Mutating a minibinder against a Streptomyces lydicus SH3 domain-containing protein

The target, possibly a single domain of this SH3 domain-containing protein: MRTTPAHGRVDTPNGIDLNVRSGPSTAYRVVDTVRDGSVQPLRCRTNGSSVHGNERWYKLPHHRGYVSAHYVHAFRTVPWCRILGN

The starting minibinder, 94 residues long: VAAKLKDLSPAEQKALFKKKLDKNLSPENKKAALAFYDKLPNGKVSEKIAKAVEKMPEKAQEVAQTAIQHHLIFNHLLAEGRILELLAGPDAAQ

The site consisted mostly of target loops, plus a strand carrying T46 and N47. Binder helix 4 sat against the target's R82, I83 and L84. Helix 5 ran from the target's W80, past T46, N47 and G48, to the loop holding S25, A27 and Y28. Helix 6 also reached target A27, and the binder's tail lay against target Y71.

All the structures and binding outcomes here were predicted by computation, and none was measured. Each mutant was built on the best design up to that point, called the parent sequence, and compared with it.

1. What T66I in helix 5 did to predicted binding was reduce it sharply. The binder's threonine had hydrogen bonded to target N47, and with isoleucine there the binder could not be placed reliably. Isoleucine has no hydroxyl, so losing that polar contact was a plausible cause. The starting design remained the parent sequence.

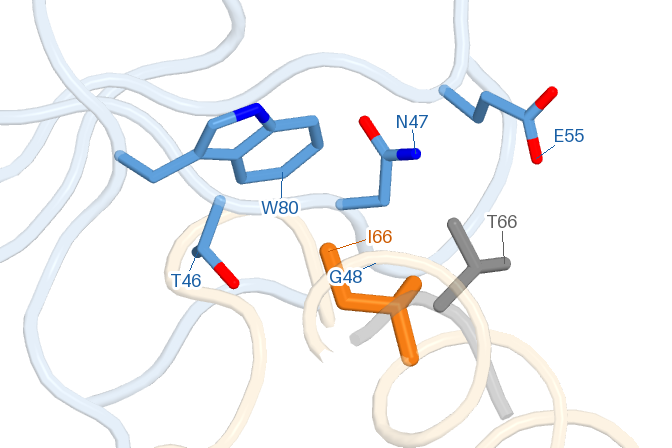
T66I laid onto the parent's pose, with the old side chain in gray, the new one in orange, and target T46, N47, G48, E55 and W80 in blue. In every panel, a dashed line is a polar contact in that particular model; the text counts only contacts that most of the models share.

2. Basically, N24H in helix 2 pushed predicted binding upward. Asparagine had only grazed target S50, and histidine did the same. The ring offered more surface while staying polar, but the contacts did not explain the gain. H24 was carried forward.

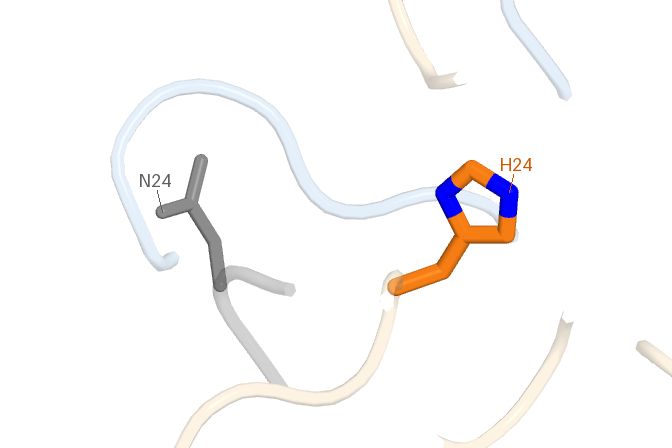
N24H, with the old binder laid onto the new pose and no target residue near enough to draw.

3. Relative to the parent sequence, L86V in helix 6 strengthened the modelled association with the target. Leucine had made no consistent contact, whereas valine rested against target A27. The shorter hydrophobic side chain may have fitted more easily beside the alanine's methyl group. V86 joined H24 in the parent sequence.

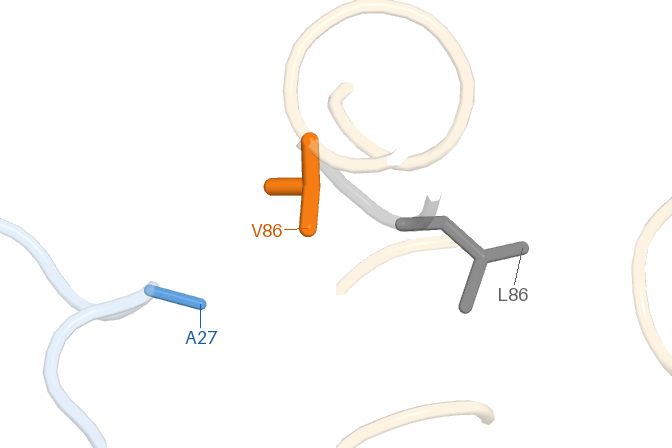
L86V in the binder, shown with target A27.

4. Q65D, in the binder's helix 5, greatly weakened predicted binding. Glutamine had lain against target W80 and I83. Aspartate kept the W80 contact and hydrogen bonded to target T46 and the N47 backbone, but no longer reached I83. Elsewhere, binder S26 gained a hydrogen bond to target E55, while binder E54 lost its contacts with target R82 and I83, including a bond to the I83 backbone. The new hydrogen bonds apparently did not make up for the disturbed fit, and the mutation was dropped.

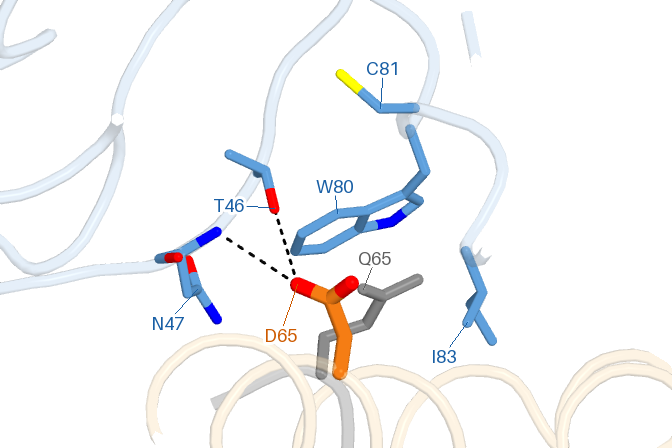
Q65D among target T46, N47, W80, C81 and I83.

5. What the loop mutation S46G did to computed binding was cut it severely. The binder's serine had only brushed target L84, yet the mutant had no dependable position on the target. So marginal a contact explained little. Glycine may have loosened the loop leading toward helix 4, but that was only a guess. S46 stayed.

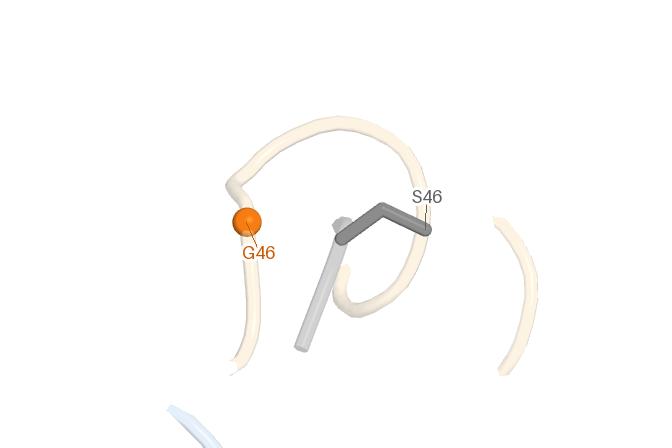
S46G in the binder, with no target residue close enough to show.

6. In short, L72I in helix 5 moved expected binding upward. Leucine had made glancing contact with target Y28, and isoleucine kept that while also grazing target I83. Shifting the branch point may have suited the space better, although such light contacts were thin evidence. The parent sequence now carried N24H, L86V and L72I.

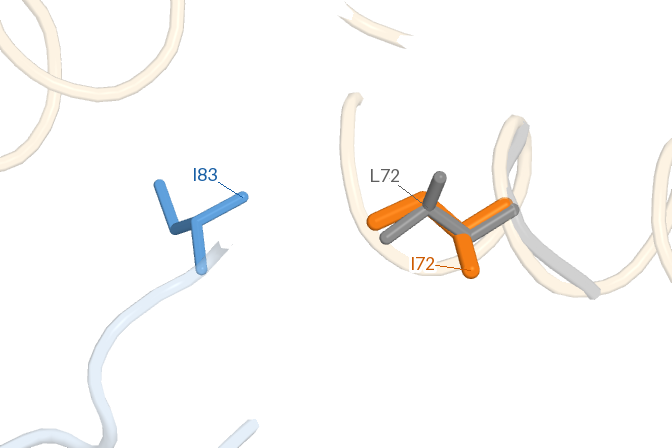
L72I in the binder, shown with target I83.

7. Compared with the parent sequence, R82D in helix 6 together with Q94H at the C-terminus greatly weakened the predicted association. Binder R82 had hydrogen bonded to the backbone of target A27, despite sitting near the like charge of target R29. Binder Q94 had nestled against target L18, N19 and Y71, bonding to the N19 backbone and, through its own backbone, to target R21. The double mutant gave no trustworthy complex. Any relief of charge repulsion was evidently not enough, though neither mutation could be blamed alone. Both were discarded.

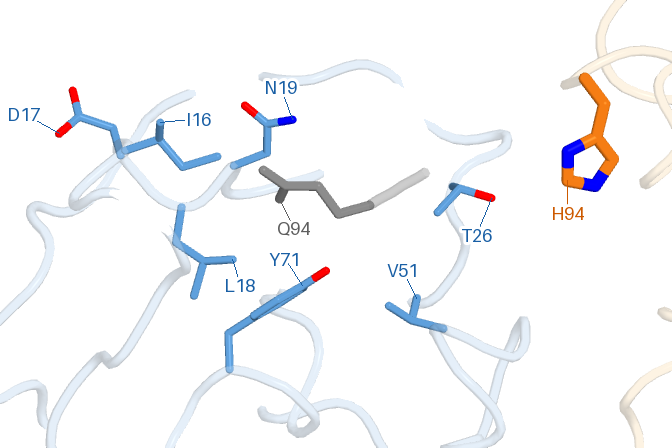
Q94H laid onto the parent's pose, with target I16, D17, L18, N19, T26, V51 and Y71.

8. I68V and H70S, made together in the binder's helix 5, strengthened predicted binding. Valine kept isoleucine's contact with target I83. Histidine had touched target G48 and hydrogen bonded to its backbone, while serine made no lasting contact. Binder T66 also lost a hydrogen bond to target E55. In exchange, the backbone of binder H24 bonded to target S50, and binder L25 and S26 settled against target E55 and G53, respectively. The smaller side chains may have let this stretch of the binder move closer, but the credit could not be divided between them. Both entered the parent sequence.

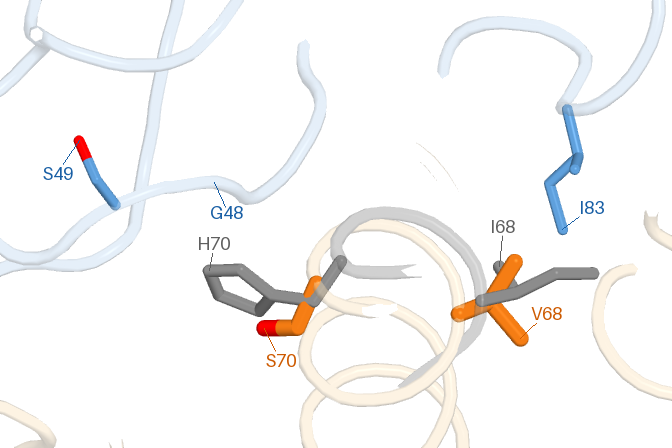
I68V and H70S with target G48, S49 and I83.

9. The effect of R82F in helix 6 on modelled binding was a steep reduction. The binder's arginine had hydrogen bonded to the target A27 backbone, which a phenyl ring cannot do, and phenylalanine found no stable contact. Binder S26 came away from target G53, and binder I73 from target G48. Binder H24 switched to a backbone-to-backbone bond with target S50, and binder N29 gained a bond to target E55. Like the earlier double mutant, this was consistent with a need for a hydrogen bond donor here, and the arginine was kept.

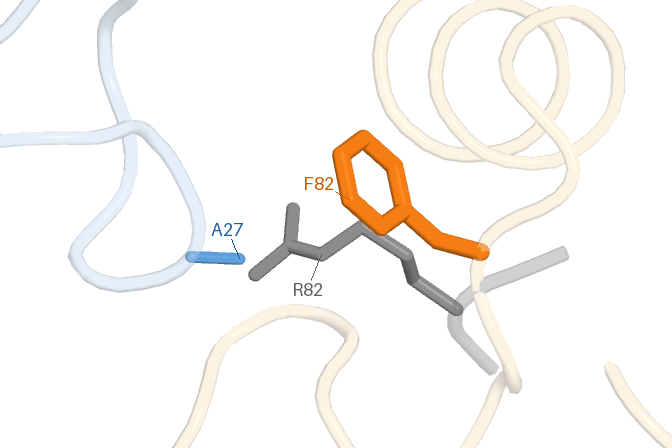
R82F in the binder, shown with target A27.

10. Put simply, E58T in helix 5 drove predicted binding far down. Glutamate had formed a salt bridge with target R45 while lying against target W80 and hydrogen bonding to it. Threonine, shorter and uncharged, held none of these contacts. The salt bridge from binder E62 to target R56 also went, as did the contacts of binder I73 with target G48 and binder V86 with target A27. Reach and negative charge probably both mattered, and E58 stayed.

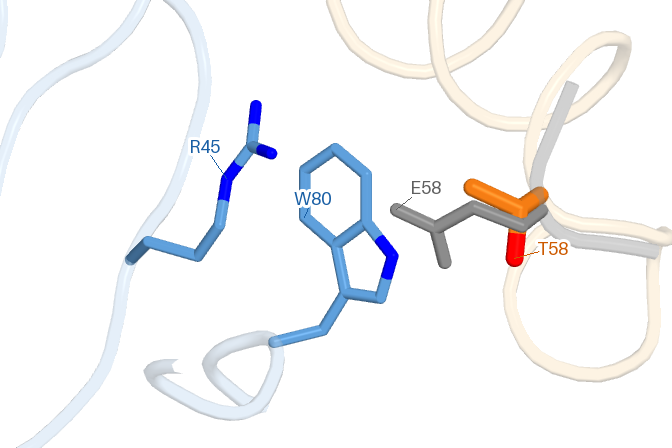
E58T with target R45 and W80.

11. Relative to the parent sequence, Q61S in helix 5 left the computed association much weaker. Glutamine had leaned on target W80, and the serine mutant could not be positioned with any confidence. A long polar side chain can cover part of an indole ring with its methylene groups, and serine was presumably too short for that. The mutation was not kept.

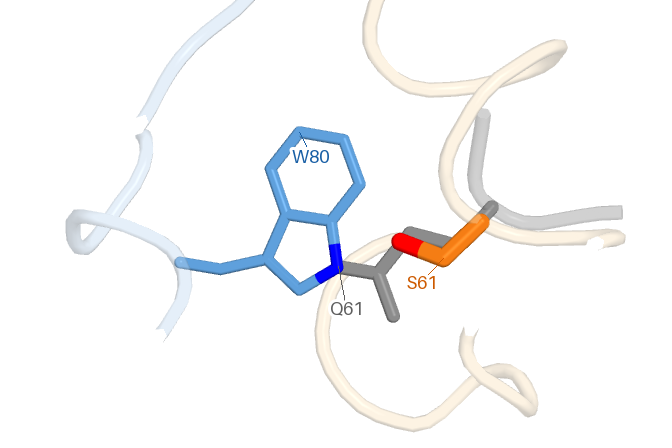
Q61S laid onto the parent's pose, with target W80.

12. Q65R, in the binder's helix 5, weakened expected binding by a wide margin. In this parent, glutamine touched target N47, W80 and I83. Arginine retained W80 and I83 and hydrogen bonded to the target C81 backbone, but gave up N47. Binder H24 and S26 also lost contacts with target S50, G53 and E55. Taken with Q65D, this suggested that the position suited glutamine's size and neutrality, since both charged replacements disturbed contacts elsewhere. Q65 was retained.

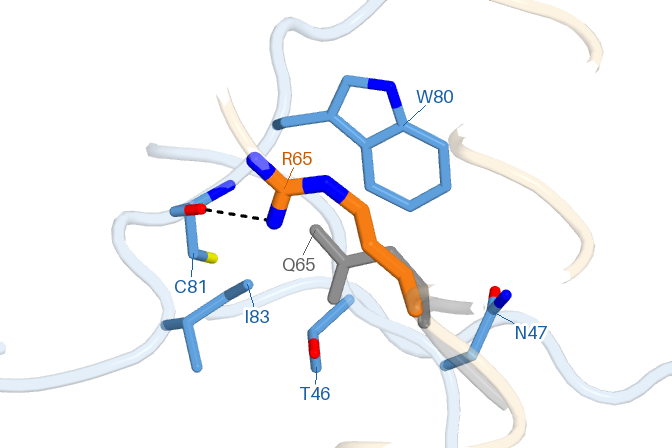
Q65R among target T46, N47, W80, C81 and I83.

13. What I73S in helix 5 did to predicted binding was lower it drastically. Isoleucine had spanned target S25, Y28 and G48, whereas serine reached only Y28. Binder N29 and T66 gained hydrogen bonds to target E55, and binder R82 met target R29. Against that, binder H24, S26 and A92 lost contacts with target S50, G53 and T26, respectively. Hydrophobic bulk seemed to be needed to fill the space between these target loops, and I73 stayed.

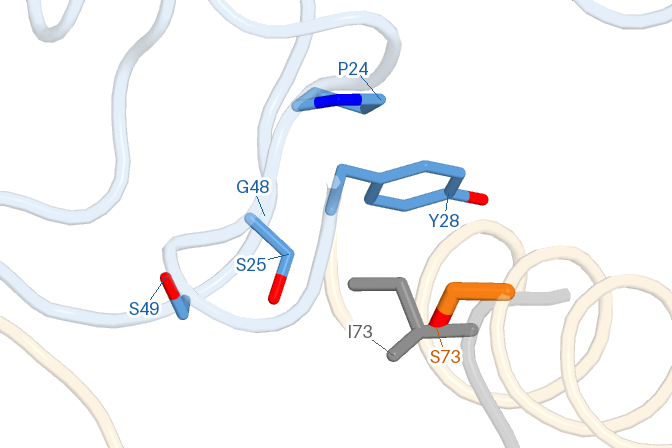
I73S with target P24, S25, Y28, G48 and S49.

14. Basically, E58L in helix 5 sent modelled binding a long way down. Glutamate had engaged target R45 and W80, and with leucine no convincing arrangement of the complex emerged. Leucine could in principle lie against tryptophan, but its side chain can form neither a salt bridge nor a hydrogen bond. Along with E58T, this pointed to the carboxylate as the important feature. The parent sequence was unchanged.

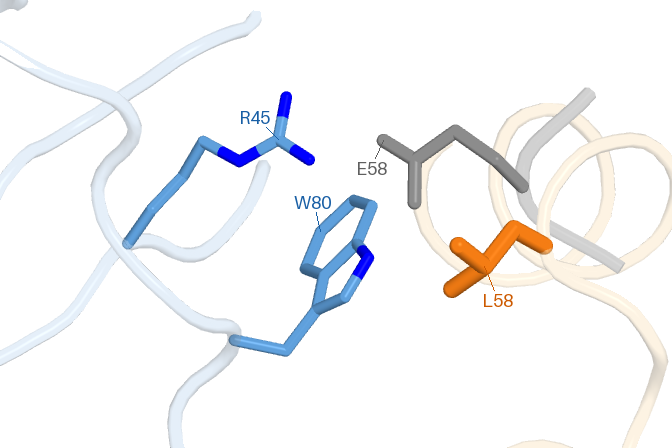
E58L laid onto the parent's pose, with target R45 and W80.

15. Compared with the parent sequence, T66V in helix 5 severely weakened the predicted association. Valine still touched target N47 but could not reproduce threonine's hydrogen bond to it. Binder H24 and S26 lost contacts with target S50, G53 and E55, although binder Q94 picked up target I16. Valine is nearly the same shape as threonine, so the missing hydroxyl was the likeliest explanation for both this result and T66I. T66 was kept.

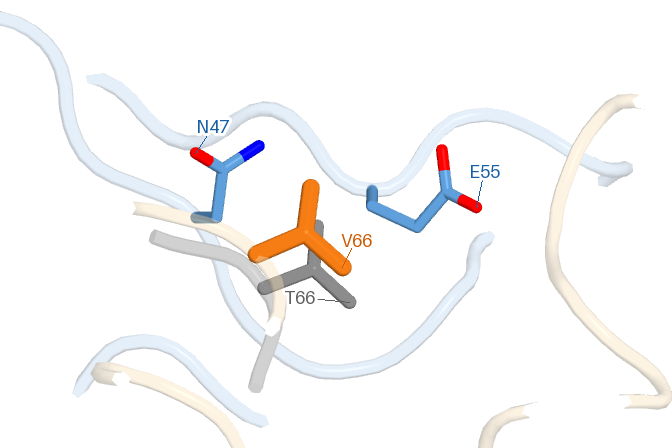
T66V with target N47 and E55.

16. D38E, in the binder's helix 3, greatly weakened computed binding. Neither acid made a persistent contact with the target. Even so, binder E62 lost its salt bridge to target R56, binder A92 left target T26, and binder Q94 lost a hydrogen bond to the target D17 backbone. The contacts did not reveal how an extra methylene away from the interface caused this. The mutation was dropped.

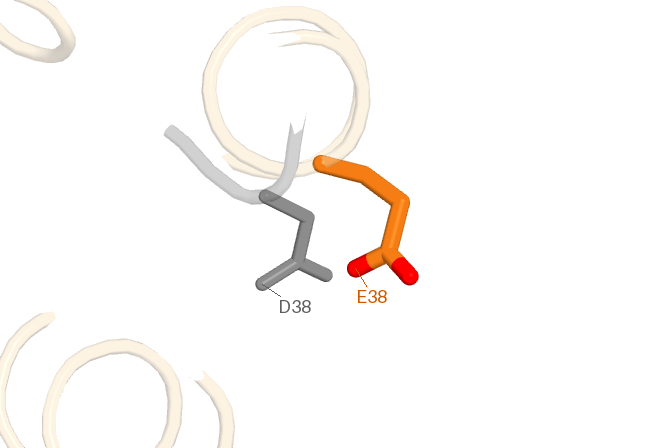
D38E in the binder, with no target residue within drawing distance.

The best design overall was mutant 8, which carried N24H, I68V, H70S, L72I and L86V. Its predicted binding was far better than that of the starting design, and its interface was modelled with confidence.

Its sequence: VAAKLKDLSPAEQKALFKKKLDKHLSPENKKAALAFYDKLPNGKVSEKIAKAVEKMPEKAQEVAQTAVQSHIIFNHLLAEGRILEVLAGPDAAQ

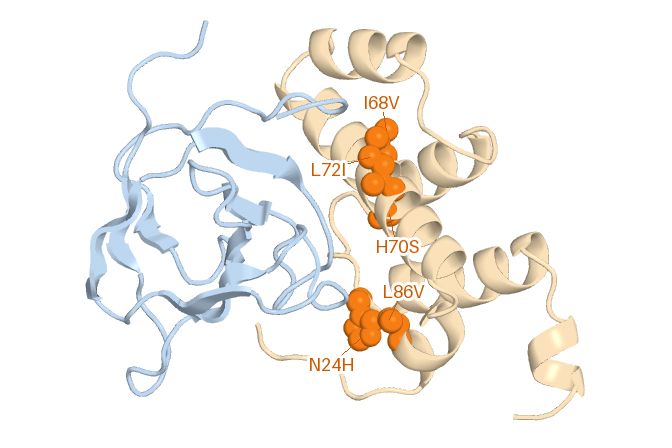
The whole final complex, with the target in pale blue, the binder in pale orange, and the side chains changed by N24H, I68V, H70S, L72I and L86V as orange spheres.

Overall, the predictions favored a binder anchored by helix 5. Around target R45 and W80 they favored a glutamate at binder position 58 and long, neutral glutamines at 61 and 65. Facing target N47 they favored threonine's hydroxyl at 66, and between target Y28 and G48 a bulky hydrophobic residue at 73. Target A27 was best served by a hydrogen-bonding arginine at binder 82 and a compact valine at 86. Isoleucine at 72 and histidine at 24 helped for less clear reasons, and the smaller pair V68 and S70 came with added contacts from binder residues 24 to 26.

Other parts of the final interface were never tested individually. Binder A50, V53 and E54 covered target I83, binder E62 paired with target R45 and R56, and binder Q94 tucked against target L18, N19 and Y71.

The predictions argued against removing the charge at binder 58 or the hydroxyl at 66, adding charge at 65, shrinking 61 or 73 to serine, and replacing the arginine at 82. They also disfavored S46G and D38E, so a position with little or no target contact was not necessarily free to change.